# Fitting a minibinder to a DNA-binding response regulator

The site on this DNA-binding response regulator is largely a stretch of exposed helix, with proline, glycine and aliphatic side chains bordered by more polar residues. Such a surface offers few directional interactions, so the chemical problem is how to cover nonpolar groups in one defined orientation. The binder is a 63-residue miniprotein whose two helices are joined by a loop.

Target sequence: MRVIIADDHPVVRIGLRMLIDLSKTCVVVGEAEGPDSLSSLLSTTPCDLLVTDFSMPGNLQVDGLKMLSMVRRRYPSTAIILVTMFANVTTLRAAFAQGVMAIIAKGSSAKELPMAIKSVSEGQRFVSESLRATLVQADAEAQSSSPALSAKEHEVVRMLASGMTVSEIAGFFKRSVSTISKQKSMAMQRLGISTDVDLFAYARDNGMVH

Starting binder sequence: MTPAQRLEMREFKRWNLGMLRNFSEAFLQAGLDRTAREFQRLFRVTFKKEKKELLEEFERENQ

Backbone model:
Amino acid sequence: MRVIIADDHPVVRIGLRMLIDLSKTCVVVGEAEGPDSLSSLLSTTPCDLLVTDFSMPGNLQVDGLKMLSMVRRRYPSTAIILVTMFANVTTLRAAFAQGVMAIIAKGSSAKELPMAIKSVSEGQRFVSESLRATLVQADAEAQSSSPALSAKEHEVVRMLASGMTVSEIAGFFKRSVSTISKQKSMAMQRLGISTDVDLFAYARDNGMVH
Amino acid sequence: MTPAQRLEMREFKRWNLGMLRNFSEAFLQAGLDRTAREFQRLFRVTFKKEKKELLEEFERENQ
Repeated sequence: MRVIIADDHPVVRIGLRMLIDLSKTCVVVGEAEGPDSLSSLLSTTPCDLLVTDFSMPGNLQVDGLKMLSMVRRRYPSTAIILVTMFANVTTLRAAFAQGVMAIIAKGSSAKELPMAIKSVSEGQRFVSESLRATLVQADAEAQSSSPALSAKEHEVVRMLASGMTVSEIAGFFKRSVSTISKQKSMAMQRLGISTDVDLFAYARDNGMVH
Repeated sequence: MTPAQRLEMREFKRWNLGMLRNFSEAFLQAGLDRTAREFQRLFRVTFKKEKKELLEEFERENQ
């Protein structure tokens, strides 16, 4: 399989390239650093598999779903493996709905990429073990009618992403710090997010920050 | 460096060292010691360059 690697981190591209070069079935035919260079590369370089970061920096939107949609529309015979630092359930489901075949956590990509390539070559979907637990839990909650973020949780997330501290938010709502902290924790749990950095990225990607 | 820049540098280092471990361990577990050493060599060169570029970006932001 002819493979293109797209990631804005040179050390990841080096590692993925070396890992793929060890395969007897795959060869790297190009590398891209961002959405614009990826688009140019795809237009001139046939590939069977695109291994791409979801949130590459660019002068366009940071919405990787638009990039995936473009690739799927213009290059429907190219399979996509998504490698990402962060993904929430909504984003993971949207990527699979676009026709992405595999989603790998970037921190486990060296272990899981060979397994993902094998699954994709057999026409099967693949998802990182860490992300799979998040998807299974979300499906169980949806069947139990668990709602999306409550209006209060949504507002707390928006205010955190705008740069307010939990203490400042508690003061604004005339609530205890522990109440706001619990709302933050519940929102993070519902979103499948474990770090503040990932929470802020979620808020930005979902239009919750000006 | 501002507090935000110090956080960014710390996350940059943590993230890159995580990638070093991720790939090095995978190559070593496959019995590919030479490949692991070559990756570590390329990582050190690349990491030094990327860190320098990040520090230069911080300097531009502070002007």

All complexes here are computed models, and the binding outcomes are predicted from them rather than measured. Each trial is compared with the parent sequence, meaning the best design up to that point, and a change is carried forward only where stated.

## Side chains along the two helices

Trial 1 makes the change A26V, and the resulting complex is likely about as tight as that of the parent sequence. In binder helix 1, Ala26 rests against target Ala110, while the larger valine also reaches Lys111. Nearby, binder Asn22 trades hydrogen bonds to target Ser109 and the Lys106 backbone for one to the Gly107 backbone, and binder Met19 leaves Lys106. The gains and losses may cancel.

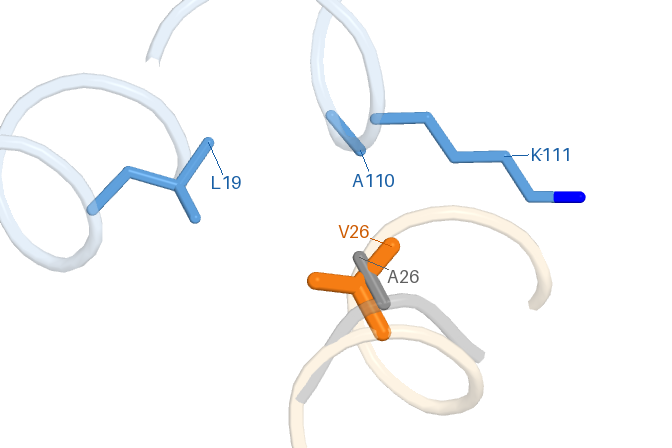
A26V beside target Leu19, Ala110 and Lys111, with the old side chain in gray, the new one in orange and target residues in blue. Dashes in these pictures mark polar contacts in a single prediction; the text goes by what most predictions agree on, which may be fewer bonds.

Relative to the parent sequence, F27M in trial 2 weakens the predicted interaction. Phe27, in binder helix 1, spans target Met18, Leu19 and Leu22, whereas methionine touches only Leu19. Both side chains are nonpolar, but a narrow, flexible chain apparently cannot cover this patch as a broad ring does.

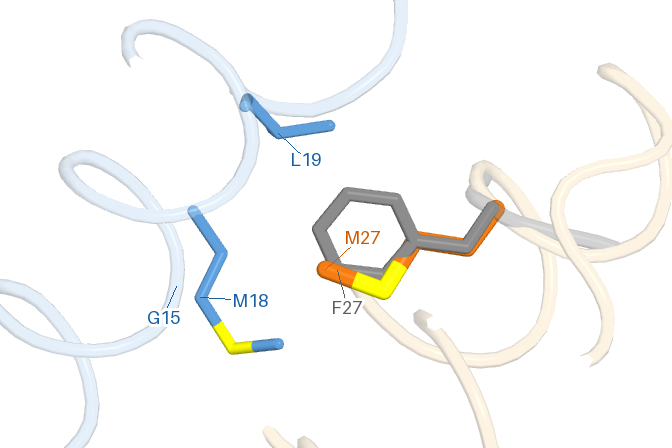
F27M with target Gly15, Met18 and Leu19.

Trial 3 combines F43V and E50L, and the predicted verdict is a roughly equivalent binder. Both positions lie in binder helix 2 and keep their partners, target Val11 for position 43 and Pro10 for position 50. Binder Thr46 loses its contact with Val11. A neutral pair can mean either that neither change matters or that they offset each other.

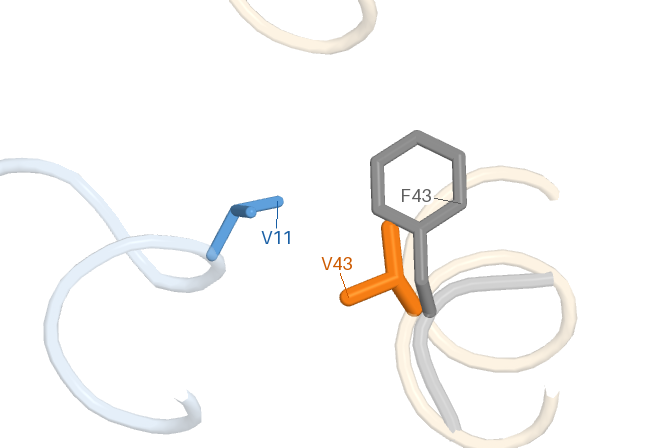
F43V next to target Val11.

Following F43Y in trial 4, the complex is predicted to be far less stable. Binder Phe43 lies against target Val11, but the tyrosine variant has no reliable bound arrangement from which to read contacts. Tyrosine adds only a hydroxyl, which may crowd the interface or become buried without a hydrogen-bond partner.

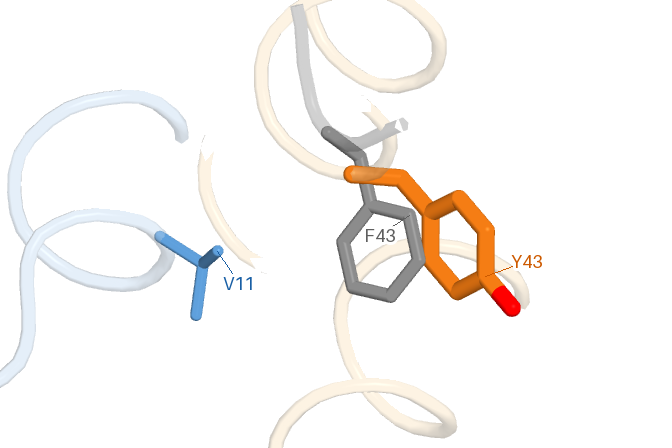
F43Y next to target Val11.

## The surface from target Gly15 to Leu22

Under F23L and F39Q together, in trial 5, predicted binding is far worse. In the parent sequence, Phe23 of helix 1 covers target Gly15, Leu16 and Ala110, and Phe39 of helix 2 covers target Ile14, Gly15 and Met18. Having no side chain, glycine leaves room for rings to approach the helix closely. The variant cannot be placed with confidence, and either change could be responsible.

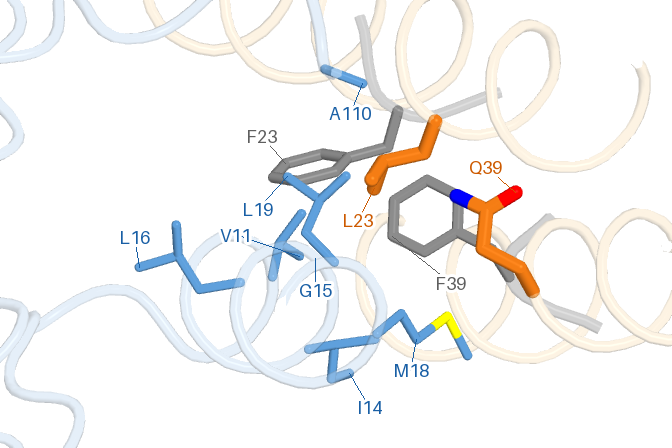
F23L and F39Q among target residues including Ile14, Gly15, Leu16, Met18 and Ala110.

Trial 6 introduces L32F, giving a complex that is likely no different in strength. Both leucine and phenylalanine at this binder loop position touch target Leu22, so the extra bulk finds no additional partner. Binder Asn22 again shifts its hydrogen bonding to the backbone of target Gly107, without evident cost.

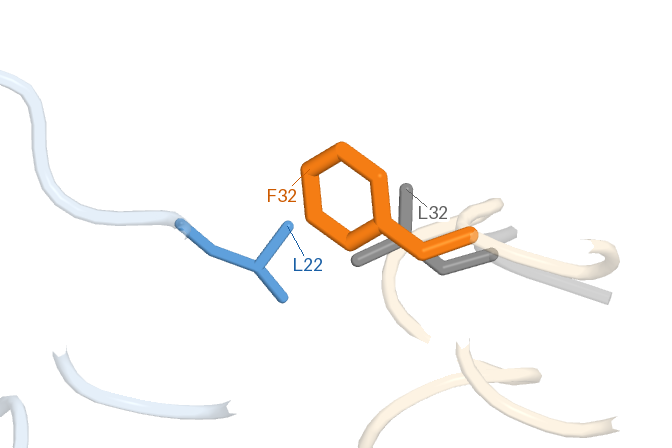
L32F beside target Leu22.

In trial 7, F23R makes the modelled interaction far weaker than that of the parent sequence. No dependable binding geometry emerges. Arginine would bring a flexible, charged side chain to target Gly15, Leu16 and Ala110, which probably offer little compensation for stripping away its water.

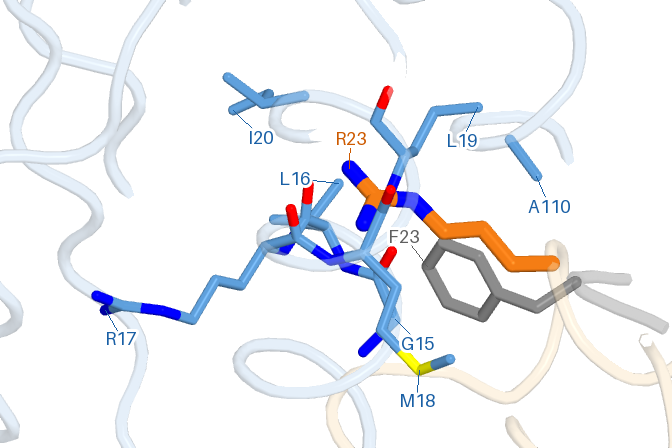
F23R with target residues including Gly15, Leu16, Leu19 and Ala110.

Trial 8 pairs F27D with F39L, and the computed verdict is a severely impaired binder. Its position on the target is uncertain. Aspartate would put a charge where binder Phe27 covers target Met18, Leu19 and Leu22, while leucine removes the ring over target Ile14, Gly15 and Met18. Both are plausible liabilities that this trial cannot separate.

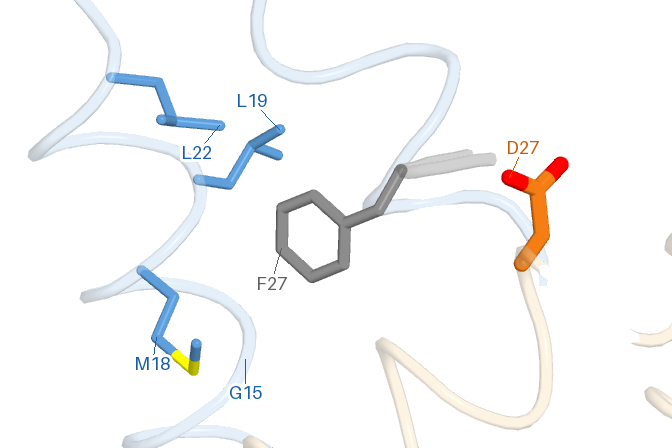
F27D with target Gly15, Met18, Leu19 and Leu22.

Following F23W and L32P in trial 9, the modelled complex is less stable. Binder Trp23 retains target Gly15 and Leu16 and adds Leu19 and Ser109, but gives up Ala110. In the loop, Pro32 makes no lasting contact, and binder Thr35 meets target Leu22 instead. Binder Trp15 also loses target Met85 and Lys106. The larger ring may displace helix 1, or proline may reshape the loop.

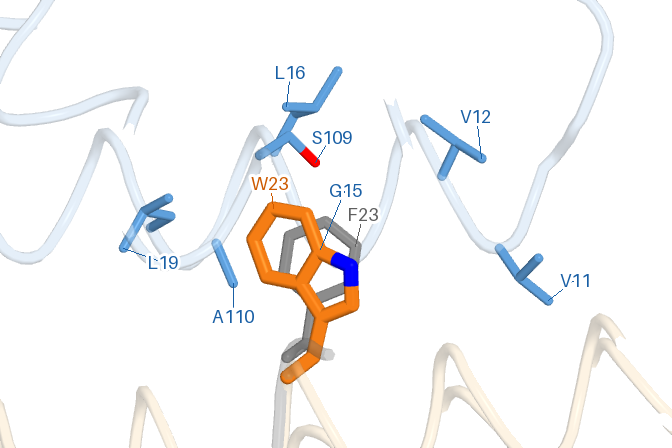
F23W among target residues including Gly15, Leu16, Leu19, Ser109 and Ala110.

Under F23V, in trial 10, binding is expected to be far worse, and the model offers no trustworthy placement. Valine is nonpolar but short and branched near the backbone, so it probably cannot bridge target Gly15, Leu16 and Ala110 as phenylalanine does. Hydrophobicity alone seems insufficient here.

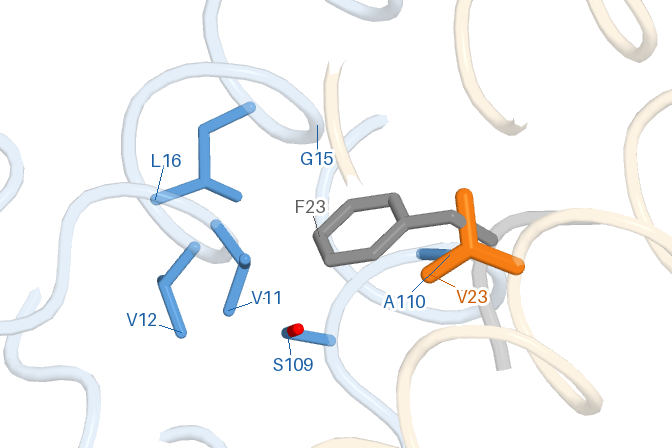
F23V with target residues including Val12, Gly15, Leu16 and Ala110.

Trial 11 carries N22G and F23D, and its complex is likely far looser, with no well-defined arrangement. Glycine removes the binder side chain that hydrogen-bonds to target Ser109 and the backbone of Lys106 and Ala110, and it tends to destabilize helices. Aspartate replaces the neighboring ring with a small, charged group. The earlier results at position 23 make F23D suspect, though neither change is isolated.

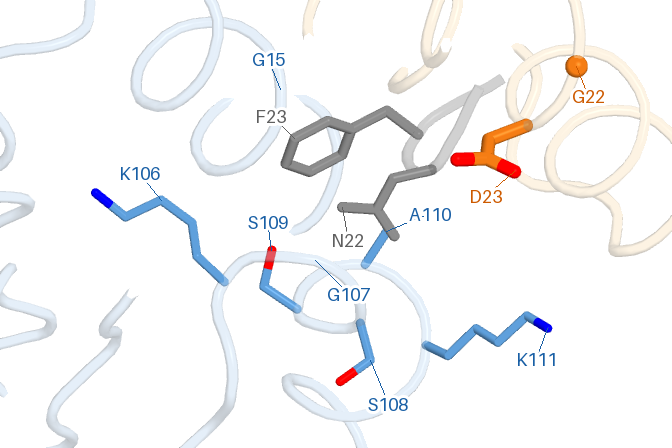
N22G and F23D beside target Gly15 and the segment from Lys106 to Lys111.

## Contacts at target Pro10 and Leu22

Relative to the parent sequence, E50L in trial 12 strengthens the predicted interaction, and it is carried forward. Position 50 of binder helix 2 touches target Pro10 before and after, but leucine is plausibly a better match than a charged glutamate for the nonpolar proline ring. The gain comes even though binder Asn22 loses target Ser109 and binder Thr46 loses target Val11. It also suggests that F43V cancels this benefit in trial 3, perhaps by covering Val11 less fully.

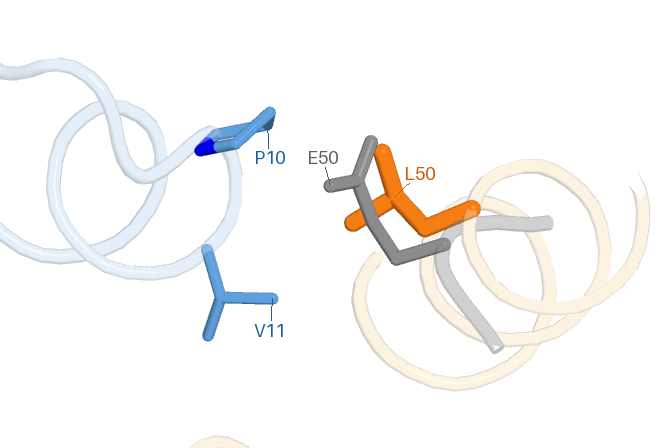
E50L with target Pro10 and Val11.

Trial 13 applies L32A to the new parent sequence, and the predicted verdict is an improved binder, so this change also stays. Alanine in the loop still touches target Leu22, and binder Thr35 now reaches target Met18. A smaller residue may let the start of helix 2 settle closer. Size is no simple rule, however, since the bulkier phenylalanine is neutral in trial 6.

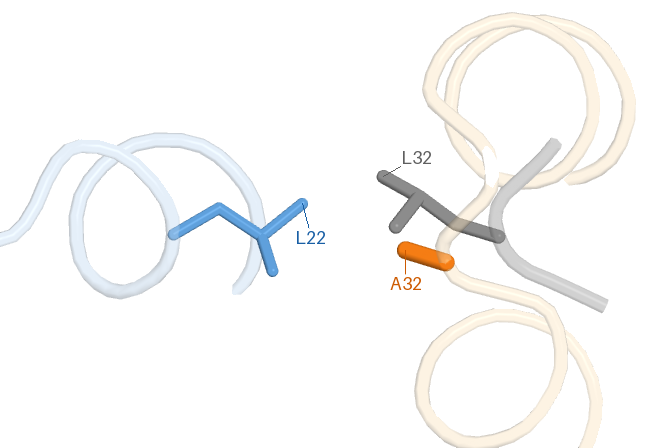
L32A beside target Leu22.

## Along binder helix 1

Following F23L in trial 14, the complex is predicted to be far less stable, and the binder finds no convincing position. Binder Phe39 is intact this time, unlike in trial 5, so replacing Phe23 is enough to cause a large loss. Leucine presumably lacks the flat face and reach that suit the surface around target Gly15.

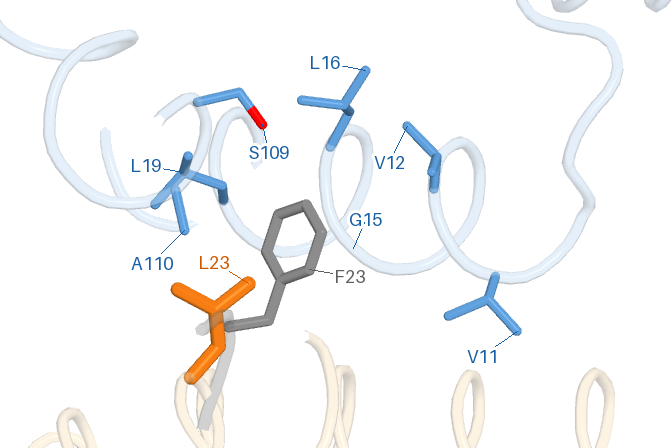
F23L with target residues including Gly15, Leu16, Leu19 and Ala110.

Under W15F and A26V, in trial 15, predicted binding is better, and both enter the parent sequence. Binder Phe15 keeps the contacts of tryptophan with target His9, Val12 and Met85 and restores one with Lys106. Binder Val26 again extends from target Ala110 to Lys111. A26V alone is neutral in trial 1, which hints that the smaller ring helps, but the background differs and W15F is not tested alone, so the credit belongs to the pair.

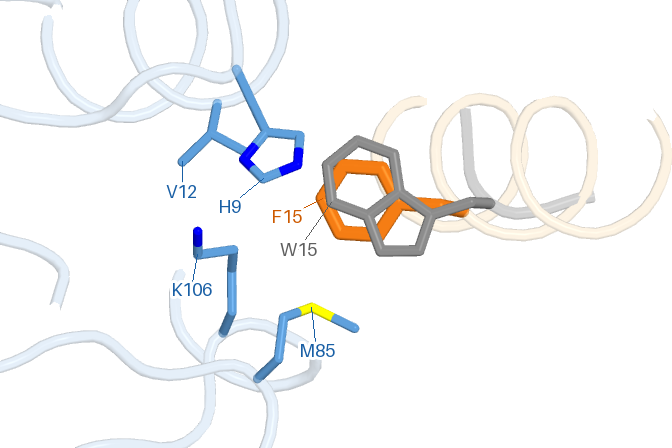
W15F among target His9, Val12, Met85 and Lys106.

Trial 16 combines F15V and F23L, and the complex is likely far looser than with the parent sequence. No reliable contacts can be assigned. Helix 1 loses both the ring facing target His9, Val12, Met85 and Lys106 and the ring over target Gly15. F23L could account for the result by itself, leaving the effect of valine unknown.

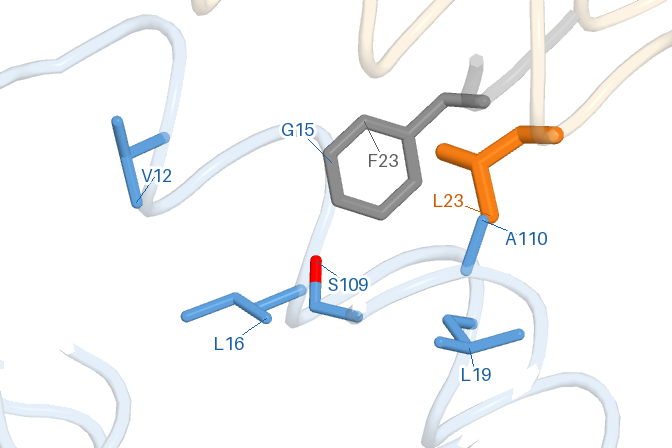
F23L with target Val12, Gly15, Leu16, Leu19, Ser109 and Ala110.

In trial 17, L7Q makes the computed interaction neither appreciably stronger nor weaker, and leucine is retained. Neither side chain at this early position in binder helix 1 stays in contact with the target, which probably explains why a switch in polarity matters so little.

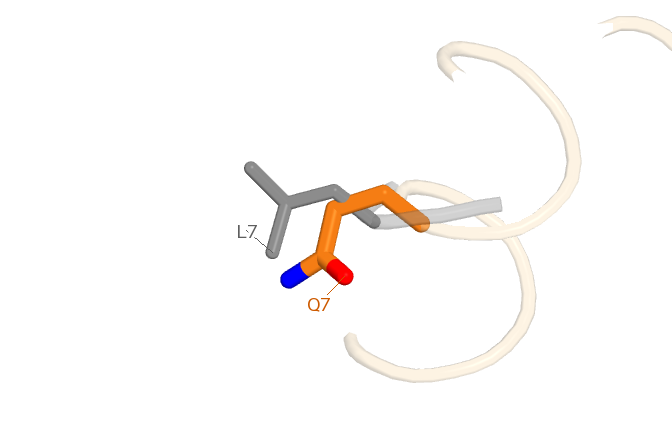
L7Q, with no target residue near enough to be drawn.

## The interface as a whole

The best design of the series carries W15F, A26V, L32A and E50L. It is predicted to bind far better than the starting sequence, and its interface is modelled with confidence.

Final binder sequence: MTPAQRLEMREFKRFNLGMLRNFSEVFLQAGADRTAREFQRLFRVTFKKLKKELLEEFERENQ

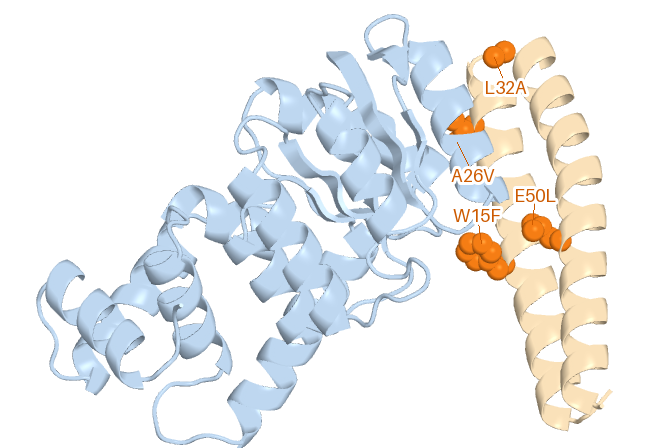
The final complex, with the target in pale blue, the binder in pale orange and the side chains that differ from the start as orange spheres.

The predictions favor a set of phenylalanines fitted around the target helix. Binder Phe23, over target Gly15, Leu16 and Ala110, has the strongest support: leucine, valine and arginine each cause large losses, and the pairs containing tryptophan or aspartate also lose ground. Binder Phe27 is preferred to methionine across target Met18, Leu19 and Leu22, and binder Phe43 is much preferred to tyrosine against target Val11. Binder Phe39 looks central too, although it is only ever changed alongside another residue.

Around this core, the models favor binder Leu50 against target Pro10, a small Ala32 in the binder loop, and binder Phe15 together with Val26. The hydrogen bonds of binder Asn22 shift without evident penalty, so their exact pattern seems less important than nonpolar fit. The changes to avoid, on these predictions, are those that put a charge or hydroxyl into the nonpolar core or exchange its flat rings for aliphatic side chains.